# A nanobody at the C-terminal end of RelE

Target, the addiction module toxin RelE from unclassified Acidobacteriota: MYIGKFTPKAVEDIKGLPKNTRKALKKEFEKTILNNPAGCSDELTEPLAGFRSFHFRDYRVVYRIYEDLNAIAVVGVGKKTNDPTSDVYKRLERLATSGKLADTVLKTLRLFPSP

Starting nanobody: QVQLQESGGGLVQAGGSLRLSCAASGSTSSIFEMGWYRQAPGKEREFVAGIDVDGDPWYADSVKGRFTISRDNDTVYLQMNSLKPEDTAVYYCAALVVIRKGGLSATLYWGQGTQVTVSS

Backbone model:
Amino acid sequence: MYIGKFTPKAVEDIKGLPKNTRKALKKEFEKTILNNPAGCSDELTEPLAGFRSFHFRDYRVVYRIYEDLNAIAVVGVGKKTNDPTSDVYKRLERLATSGKLADTVLKTLRLFPSP
Amino acid sequence: QVQLQESGGGLVQAGGSLRLSCAASGSTSSIFEMGWYRQAPGKEREFVAGIDVDGDPWYADSVKGRFTISRDNDTVYLQMNSLKPEDTAVYYCAALVVIRKGGLSATLYWGQGTQVTVSS
């Protein structure tokens, strides 16, 4: 079972979900994603190459697997939309091309060993 | 590539102290965190202590108050006080290397291990 780590923006995304959706997603994350993160999700392409997307209802949970750390870093939770300002993938793509996505993942990976 | 060299292991009586050292060499500028793991016979490798680039330490509950991790450049130390027989294990130095080129990658490097034996 993998350890789940969340960027500050991913935490904000989750807090912004409707209460019932947030509870259901937490259960699915613990049951499915943490047990088989590579098997339950789709690989993304440039500029998000190396990240994966898990489909949950209308939402996408975007993360990267760090096998050596037995961890996944969740970088975003949101919907795919036609509006690039609200689309979760377009938001993450902008962060990736500016280097800010790598910065926030690095900060999230600190204190890796968790009992 | 990062190479890690542990030293300072040995045999000590319960209640005694040892100081482990881990010197990192090679491409050390990409080291984000360093730390110690240990493995007793028949057990899984477990986290002991870590320290980041800012000097902030982190400990497993089983060693808090007895062990102190510190860092001087690319060398990490583990001061082990009030040792107990259950601390007997091979202690491994580990370094988390982070590379931002082409995306963010993280690799964990391991040392060869140093034996710590605490007799009752």

The site combines the target's strand residues R64 and Y66, helical residues including D68, L69 and A102 to L106, and a C-terminal loop bearing R110, L111 and F112. Numbering runs sequentially along each chain rather than by an antibody scheme.

All structures and binding outcomes here are predictions, with no experiment behind them. Each step makes replacements in the running best, which begins as the starting nanobody.

## CDR1 and CDR3 contacts

Problem 1. Binder E33, in CDR1, lies against target R110 and F112 and hydrogen-bonds to the L111 backbone. Is E33I predicted to bind better, worse or the same?

Solution. About the same, so the running best stays. The variant cannot be placed reliably, however, so the tie is weak evidence that the hydrogen bond is dispensable.

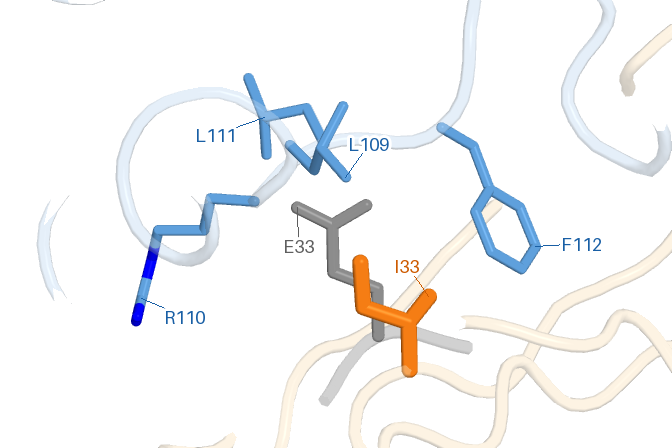
E33I near target R110, L111 and F112, with the old side chain gray, the new one orange and target residues blue. In every panel, a dashed line is a polar contact in that particular model; the text counts only contacts that most of the models share.

Problem 2. Binder R100, in CDR3, forms a salt bridge with target D103. Compare R100P with the running best: which is expected to bind more tightly?

Solution. The running best. The variant's placement is uncertain. Proline removes both charge and reach, and either could matter.

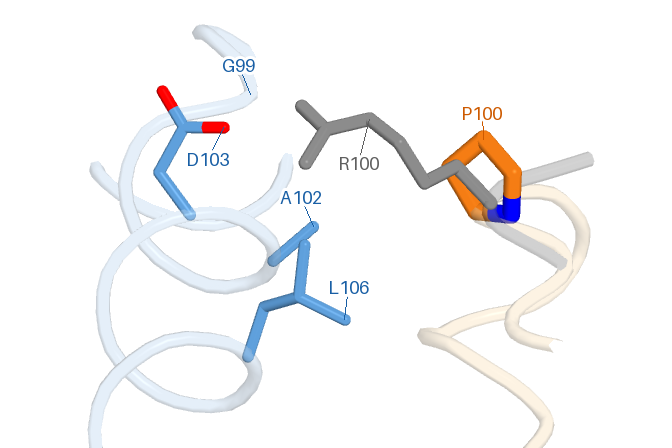
R100P near target D103 and L106.

Problem 3. Binder L96, in CDR3, touches target L69 and F112. With L96V, is predicted binding tightened or loosened?

Solution. Loosened, by the look of it, and the replacement is dropped. No dependable complex emerges; valine may be too short to reach these hydrophobic partners.

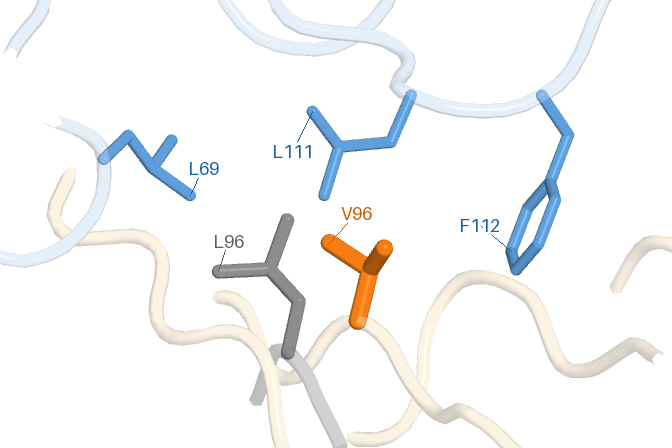
L96V near target L69, L111 and F112.

Problem 4. Return to binder R100 and its salt bridge with target D103. Rate R100N for predicted binding: helps, hurts or neutral?

Solution. It hurts and is dropped, with the pose unresolved. Like proline, asparagine is short and neutral, suggesting that this design benefits from arginine's length or charge.

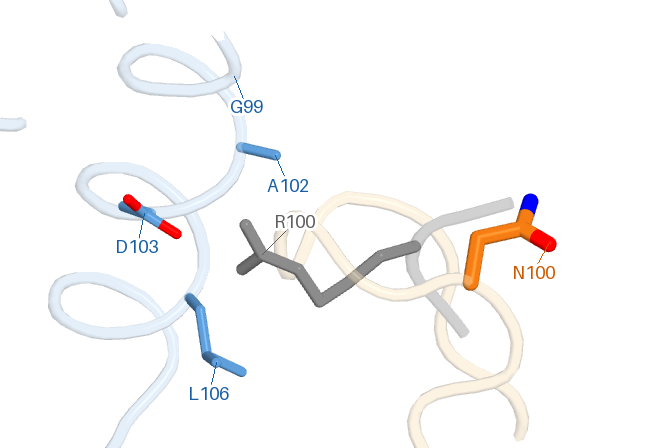
R100N, laid onto the earlier design's pose, near target D103 and L106.

Problem 5. Binder L104, in CDR3, rests against target A102, V105 and L106, and its backbone hydrogen-bonds to R64. Were the binder to carry L104I, how would it fare in the prediction?

Solution. Likely worse than the running best, which stays. No trustworthy pose results. Isoleucine is similarly hydrophobic, so shape or backbone preference probably matters here.

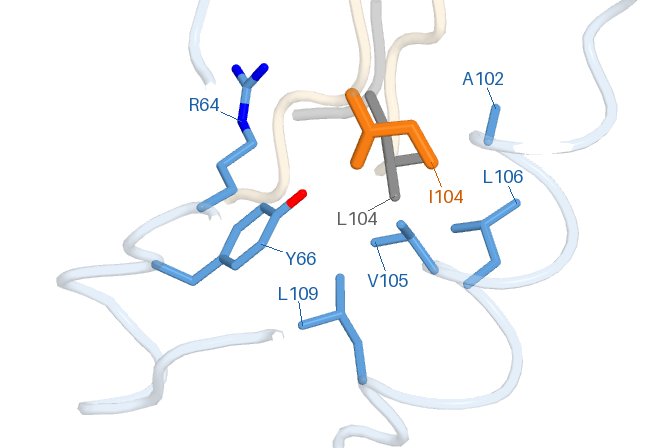
L104I near target R64, A102, V105 and L106.

Problem 6. Binder L96 contacts target L69 and F112. How does L96K change predicted binding?

Solution. It erodes binding and is discarded. The complex is poorly defined, but a charge among hydrophobic side chains is a plausible cost.

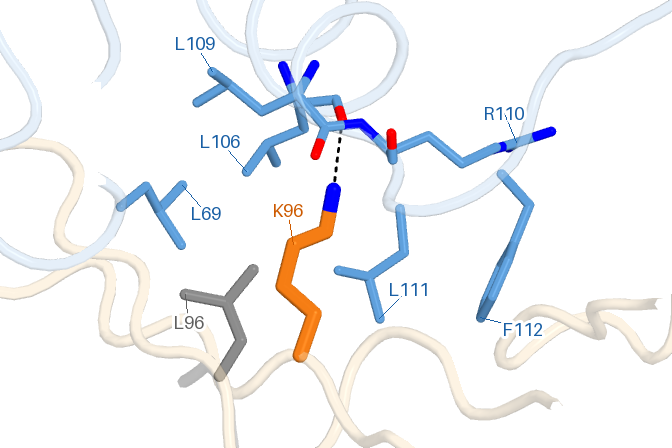
L96K near target L69, L111 and F112.

Problem 7. Binder A106, in CDR3, sits against target Y66. Is A106I predicted to be better, worse or the same?

Solution. About the same, so alanine stays. Isoleucine keeps Y66 and also reaches target L69 and L106. There seems to be room here, but the added contact brings no evident gain.

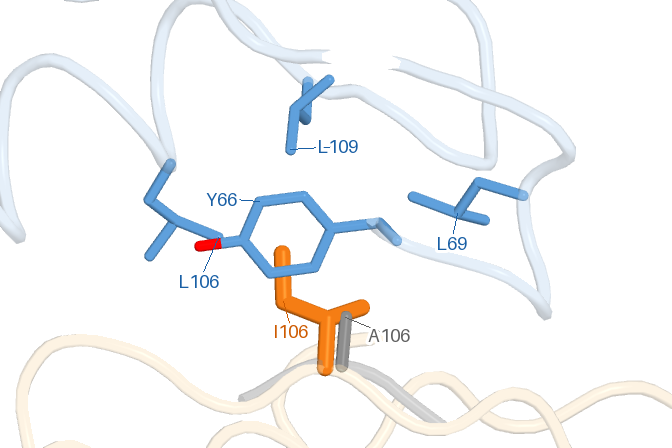
A106I near target Y66, L69 and L106.

## The loops facing the target's strand and helices

Problem 8. Binder F32 touches target L106 and R110, while D54 has no lasting partner. Binder L104 meets target R64, A102, V105 and L106, and the backbone of binder L108 bonds to target D68. Which is expected to bind more tightly, F32L/D54L/L104F/L108I or the running best?

Solution. The running best. The variant has no reliable placement, and no single replacement can be blamed.

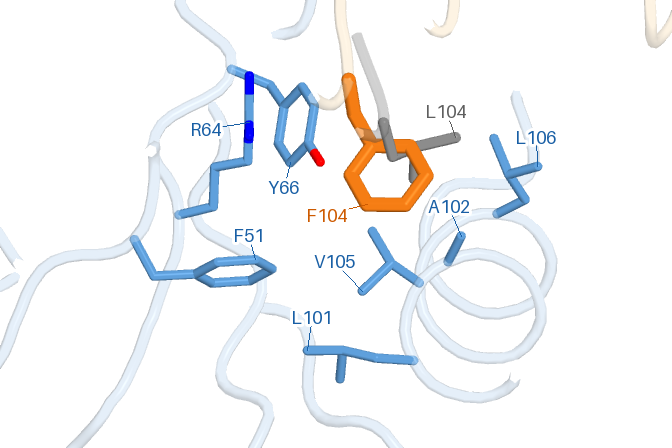
L104F near target F51, R64, Y66 and V105.

Problem 9. Binder E33 meets the target's R110 to F112 stretch, L96 its L69 and F112, L104 its R64 and nearby helix, and L108 its D68. Does E33L/L96Y/L104S/L108Y tighten or loosen predicted binding?

Solution. It appears to loosen it, and the set is dropped. With several contact residues changed and the pose uncertain, the cause remains open.

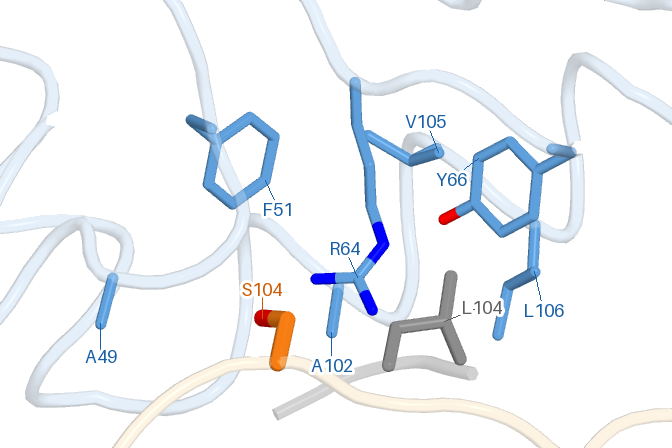
L104S near target R64, A102, V105 and L106.

Problem 10. Binder L104 lies against target A102, V105 and L106, with a backbone hydrogen bond to R64. Rate L104P for predicted binding: helps, hurts or neutral?

Solution. It helps, and becomes the running best. Proline retains those contacts and adds a backbone hydrogen bond to target Y66, while binder R100 now touches target L106. The ring may hold CDR3 in a conformation suited to the strand, something isoleucine cannot enforce.

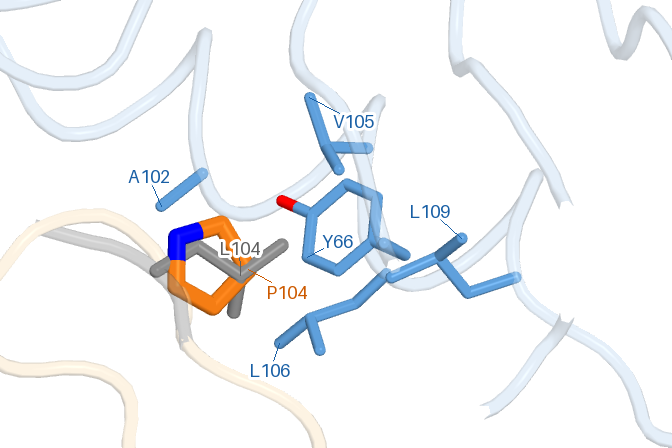
L104P near target Y66, A102, V105 and L106.

## Around the target's C-terminal loop

Problem 11. Binder W58, in CDR2, now lies against target R110 and F112. Were the binder to carry W58Q, how would it fare in the prediction?

Solution. Likely far better, and it is carried forward with L104P. Glutamine keeps both partners, and binder D56 gains a backbone hydrogen bond to target R110. A slimmer, polar side chain may let the target's loop settle closer to CDR2.

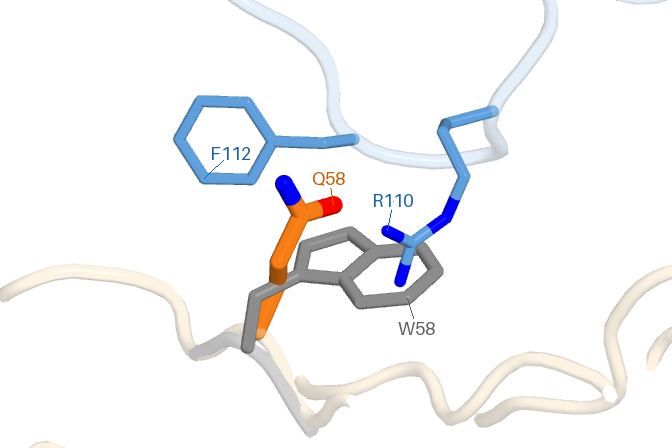
W58Q near target R110 and F112, with the old binder laid onto the new pose.

Problem 12. Binder G35, in CDR1, only grazes target L111. How does G35Q change predicted binding?

Solution. It erodes it severely, so glycine stays. Glutamine finds no stable partner. Binder L108 gains contact with target L69, but binder E33 and Y37 lose their hydrogen bonds to the target L111 backbone, and E33 stops packing there. Glycine probably leaves the space L111 needs.

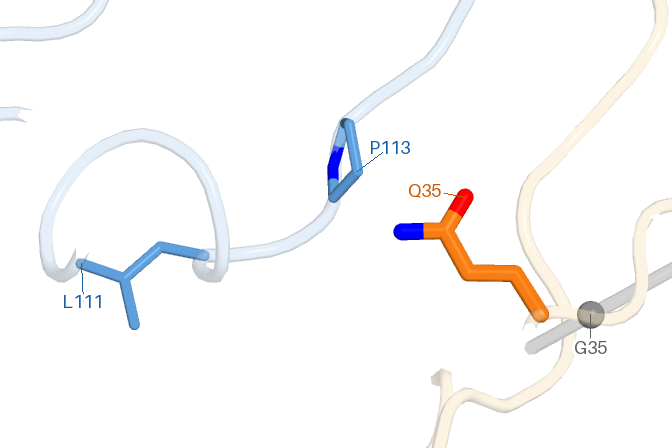
G35Q near target L111 and P113.

Problem 13. Binder G50, in CDR2, has slight contact with target R110. Is G50M predicted to be better, worse or the same?

Solution. Far worse, and it is dropped. Methionine merely brushes target R110 and F112, the pose moves, and binder E33 and Y37 again lose their bonds to target L111. Added bulk seems to dislodge the loop.

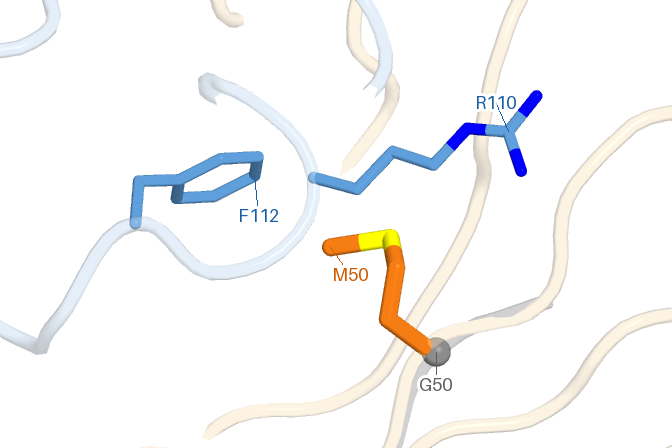
G50M near target R110 and F112, with the old binder laid onto the new pose.

## Along CDR3 and around target R110

Problem 14. Binder L108 leans on target D68 and bonds to it through the backbone. Which is expected to bind more tightly, L108N or the running best?

Solution. The running best, by a wide margin. Asparagine only skims target D68, L69 and L111, and the hydrogen bond is gone. Leucine's packing may be what positions the backbone for that bond.

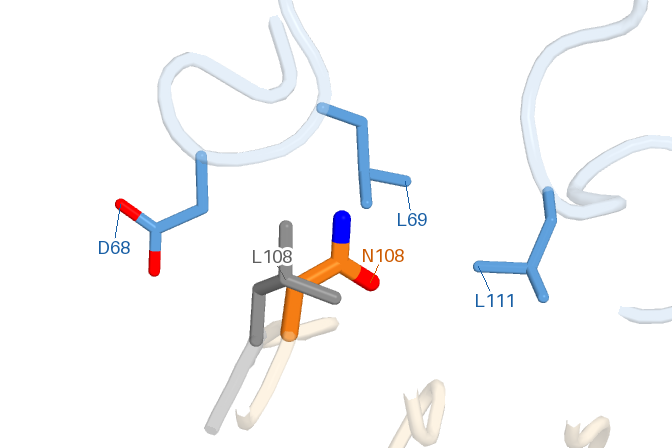
L108N near target D68, L69 and L111.

Problem 15. Binder G50 grazes target R110, and binder D52 forms a salt bridge with it. Binder P104 bonds to target Y66 and touches A102, V105 and L106, while binder S105 brushes that tyrosine. Does G50L/D52T/P104L/S105R tighten or loosen predicted binding?

Solution. It seems to loosen it greatly, and is discarded. No credible pose remains. Filling position 50 and undoing the proline are both suspect from earlier steps, but their effects cannot be separated from the rest.

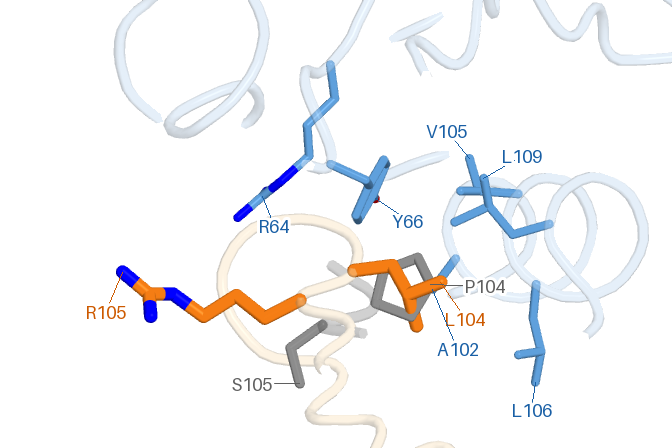
P104L and S105R near target R64, Y66, V105 and L106.

Problem 16. Binder E33 now touches target R110 and L111, with a salt bridge to the first and a hydrogen bond to the backbone of the second. Rate E33R for predicted binding: helps, hurts or neutral?

Solution. It hurts badly, so glutamate stays. Arginine contacts target R110 and F112 and bonds to the R110 backbone, but brings like charges together. Binder Y37 and F47 lose their hold on target L111, and binder D56 loses its backbone bond to R110. Repulsion is a likely cause, consistent with the earlier tie for neutral isoleucine.

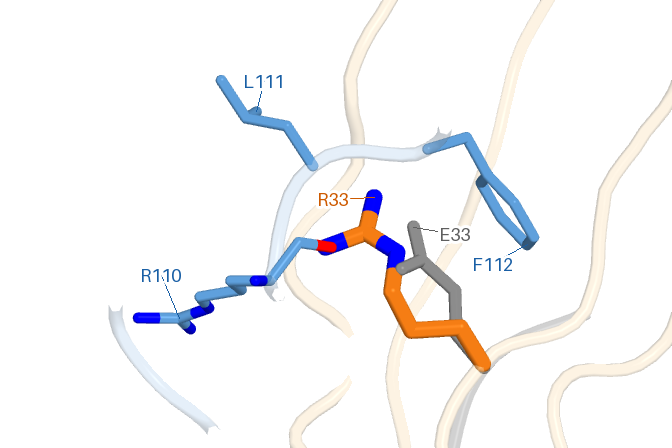
E33R near target R110, L111 and F112, with the old binder laid onto the new pose.

Problem 17. Binder Y59 and S105 lightly touch target F112 and Y66, respectively. Binder V98 meets target L106, and binder L108 holds target D68. How would Y59F/V98I/S105T/L108K fare in the prediction?

Solution. Likely far worse than the running best, which stays. The complex cannot be modelled with confidence. Losing L108 may contribute, as in step 14, though it is not isolated here.

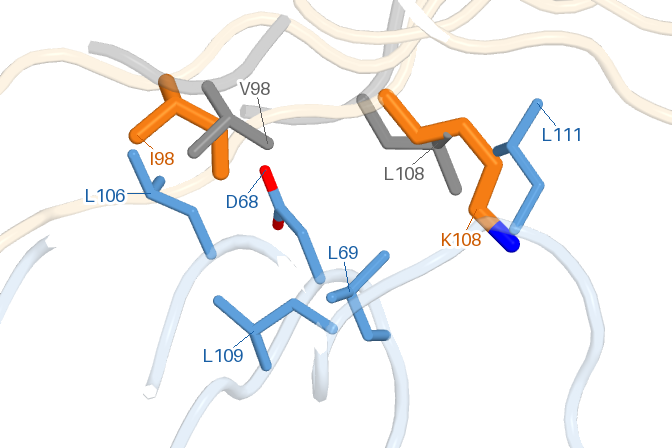
L108K and V98I near target D68, L69 and L106.

Problem 18. Binder L96 now sits among target L69, R110 and L111. How does L96Y change predicted binding?

Solution. It erodes it sharply and is dropped, leaving no dependable pose. Together with valine and lysine, tyrosine suggests that this spot needs a hydrophobic side chain of leucine's size.

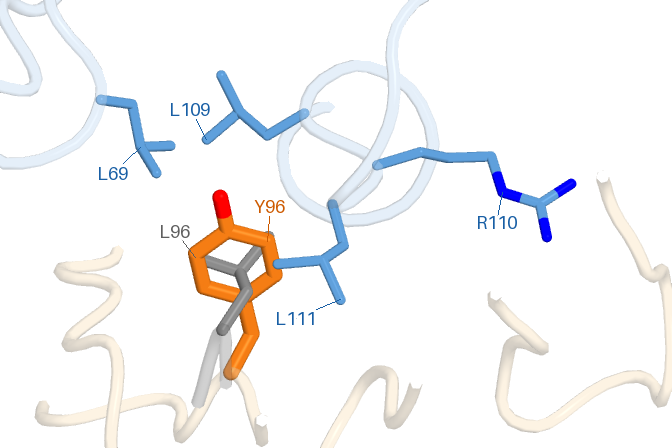
L96Y near target L69, R110 and L111.

Problem 19. Binder V53 and I99 have no lasting target partners. Binder V98 touches target L106, and binder G103 grazes target F51, R64 and A102. Is V53I/V98T/I99P/G103S predicted to be better, worse or the same?

Solution. Better, and the whole set is kept. Binder I53 and P99 still lack steady contacts, T98 retains target L106, and S103 brushes target A102 and L106. Binder P104 trades target V105 for F51 and R64, and binder S105 gains a hydrogen bond to R64. Binder G102 loses its backbone bond to target R64, and binder R100 its salt bridge to target D103, so that bridge is not essential in this setting. CDR3 may be seated more favorably, but no one replacement earns the credit.

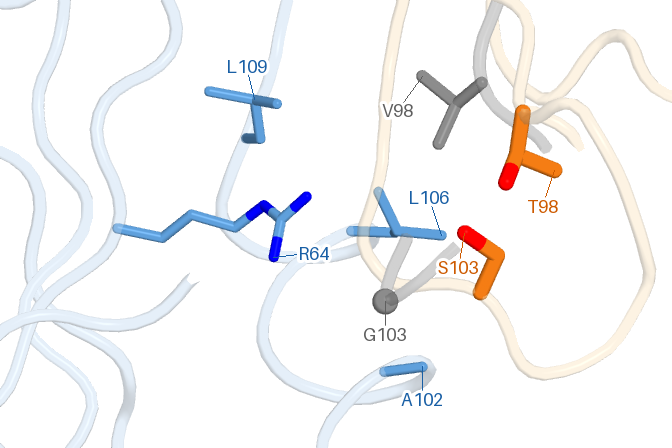
G103S and V98T near target R64, A102 and L106.

## The whole interface

The best design carries V53I/W58Q/V98T/I99P/G103S/L104P. It is predicted to bind far better than the start, with a confidently modelled interface.

Its sequence: QVQLQESGGGLVQAGGSLRLSCAASGSTSSIFEMGWYRQAPGKEREFVAGIDIDGDPQYADSVKGRFTISRDNDTVYLQMNSLKPEDTAVYYCAALVTPRKGSPSATLYWGQGTQVTVSS

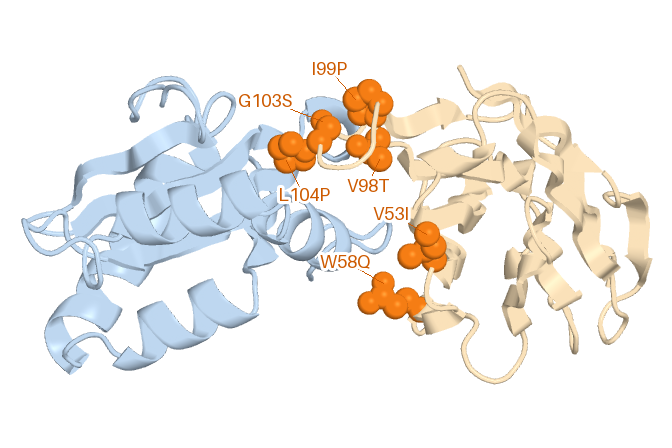
The final complex, with the target pale blue, the binder pale orange and side chains that differ from the start as orange spheres.

At the target's C-terminal loop, the predictions favor acidic partners for R110, supplied by binder E33, D52 and D56, with D54 pairing with nearby target K107. They favor glutamine over tryptophan at binder 58. Target L111 is held by hydrogen bonds from binder E33 and Y37 and by packing against F47 and L96, with glycines at 35 and 50 apparently leaving room for the loop.

Along CDR3, they favor proline at 104 against the target's strand, leucine at 96 beside target L69, and leucine at 108 beside target D68. Binder F32 and T98 cover target L106, while alanine suffices at binder 106.

The predictions argue against positive charge at binder 33, bulk at 35 or 50, a short polar residue at 108, and a smaller, larger or charged side chain at 96.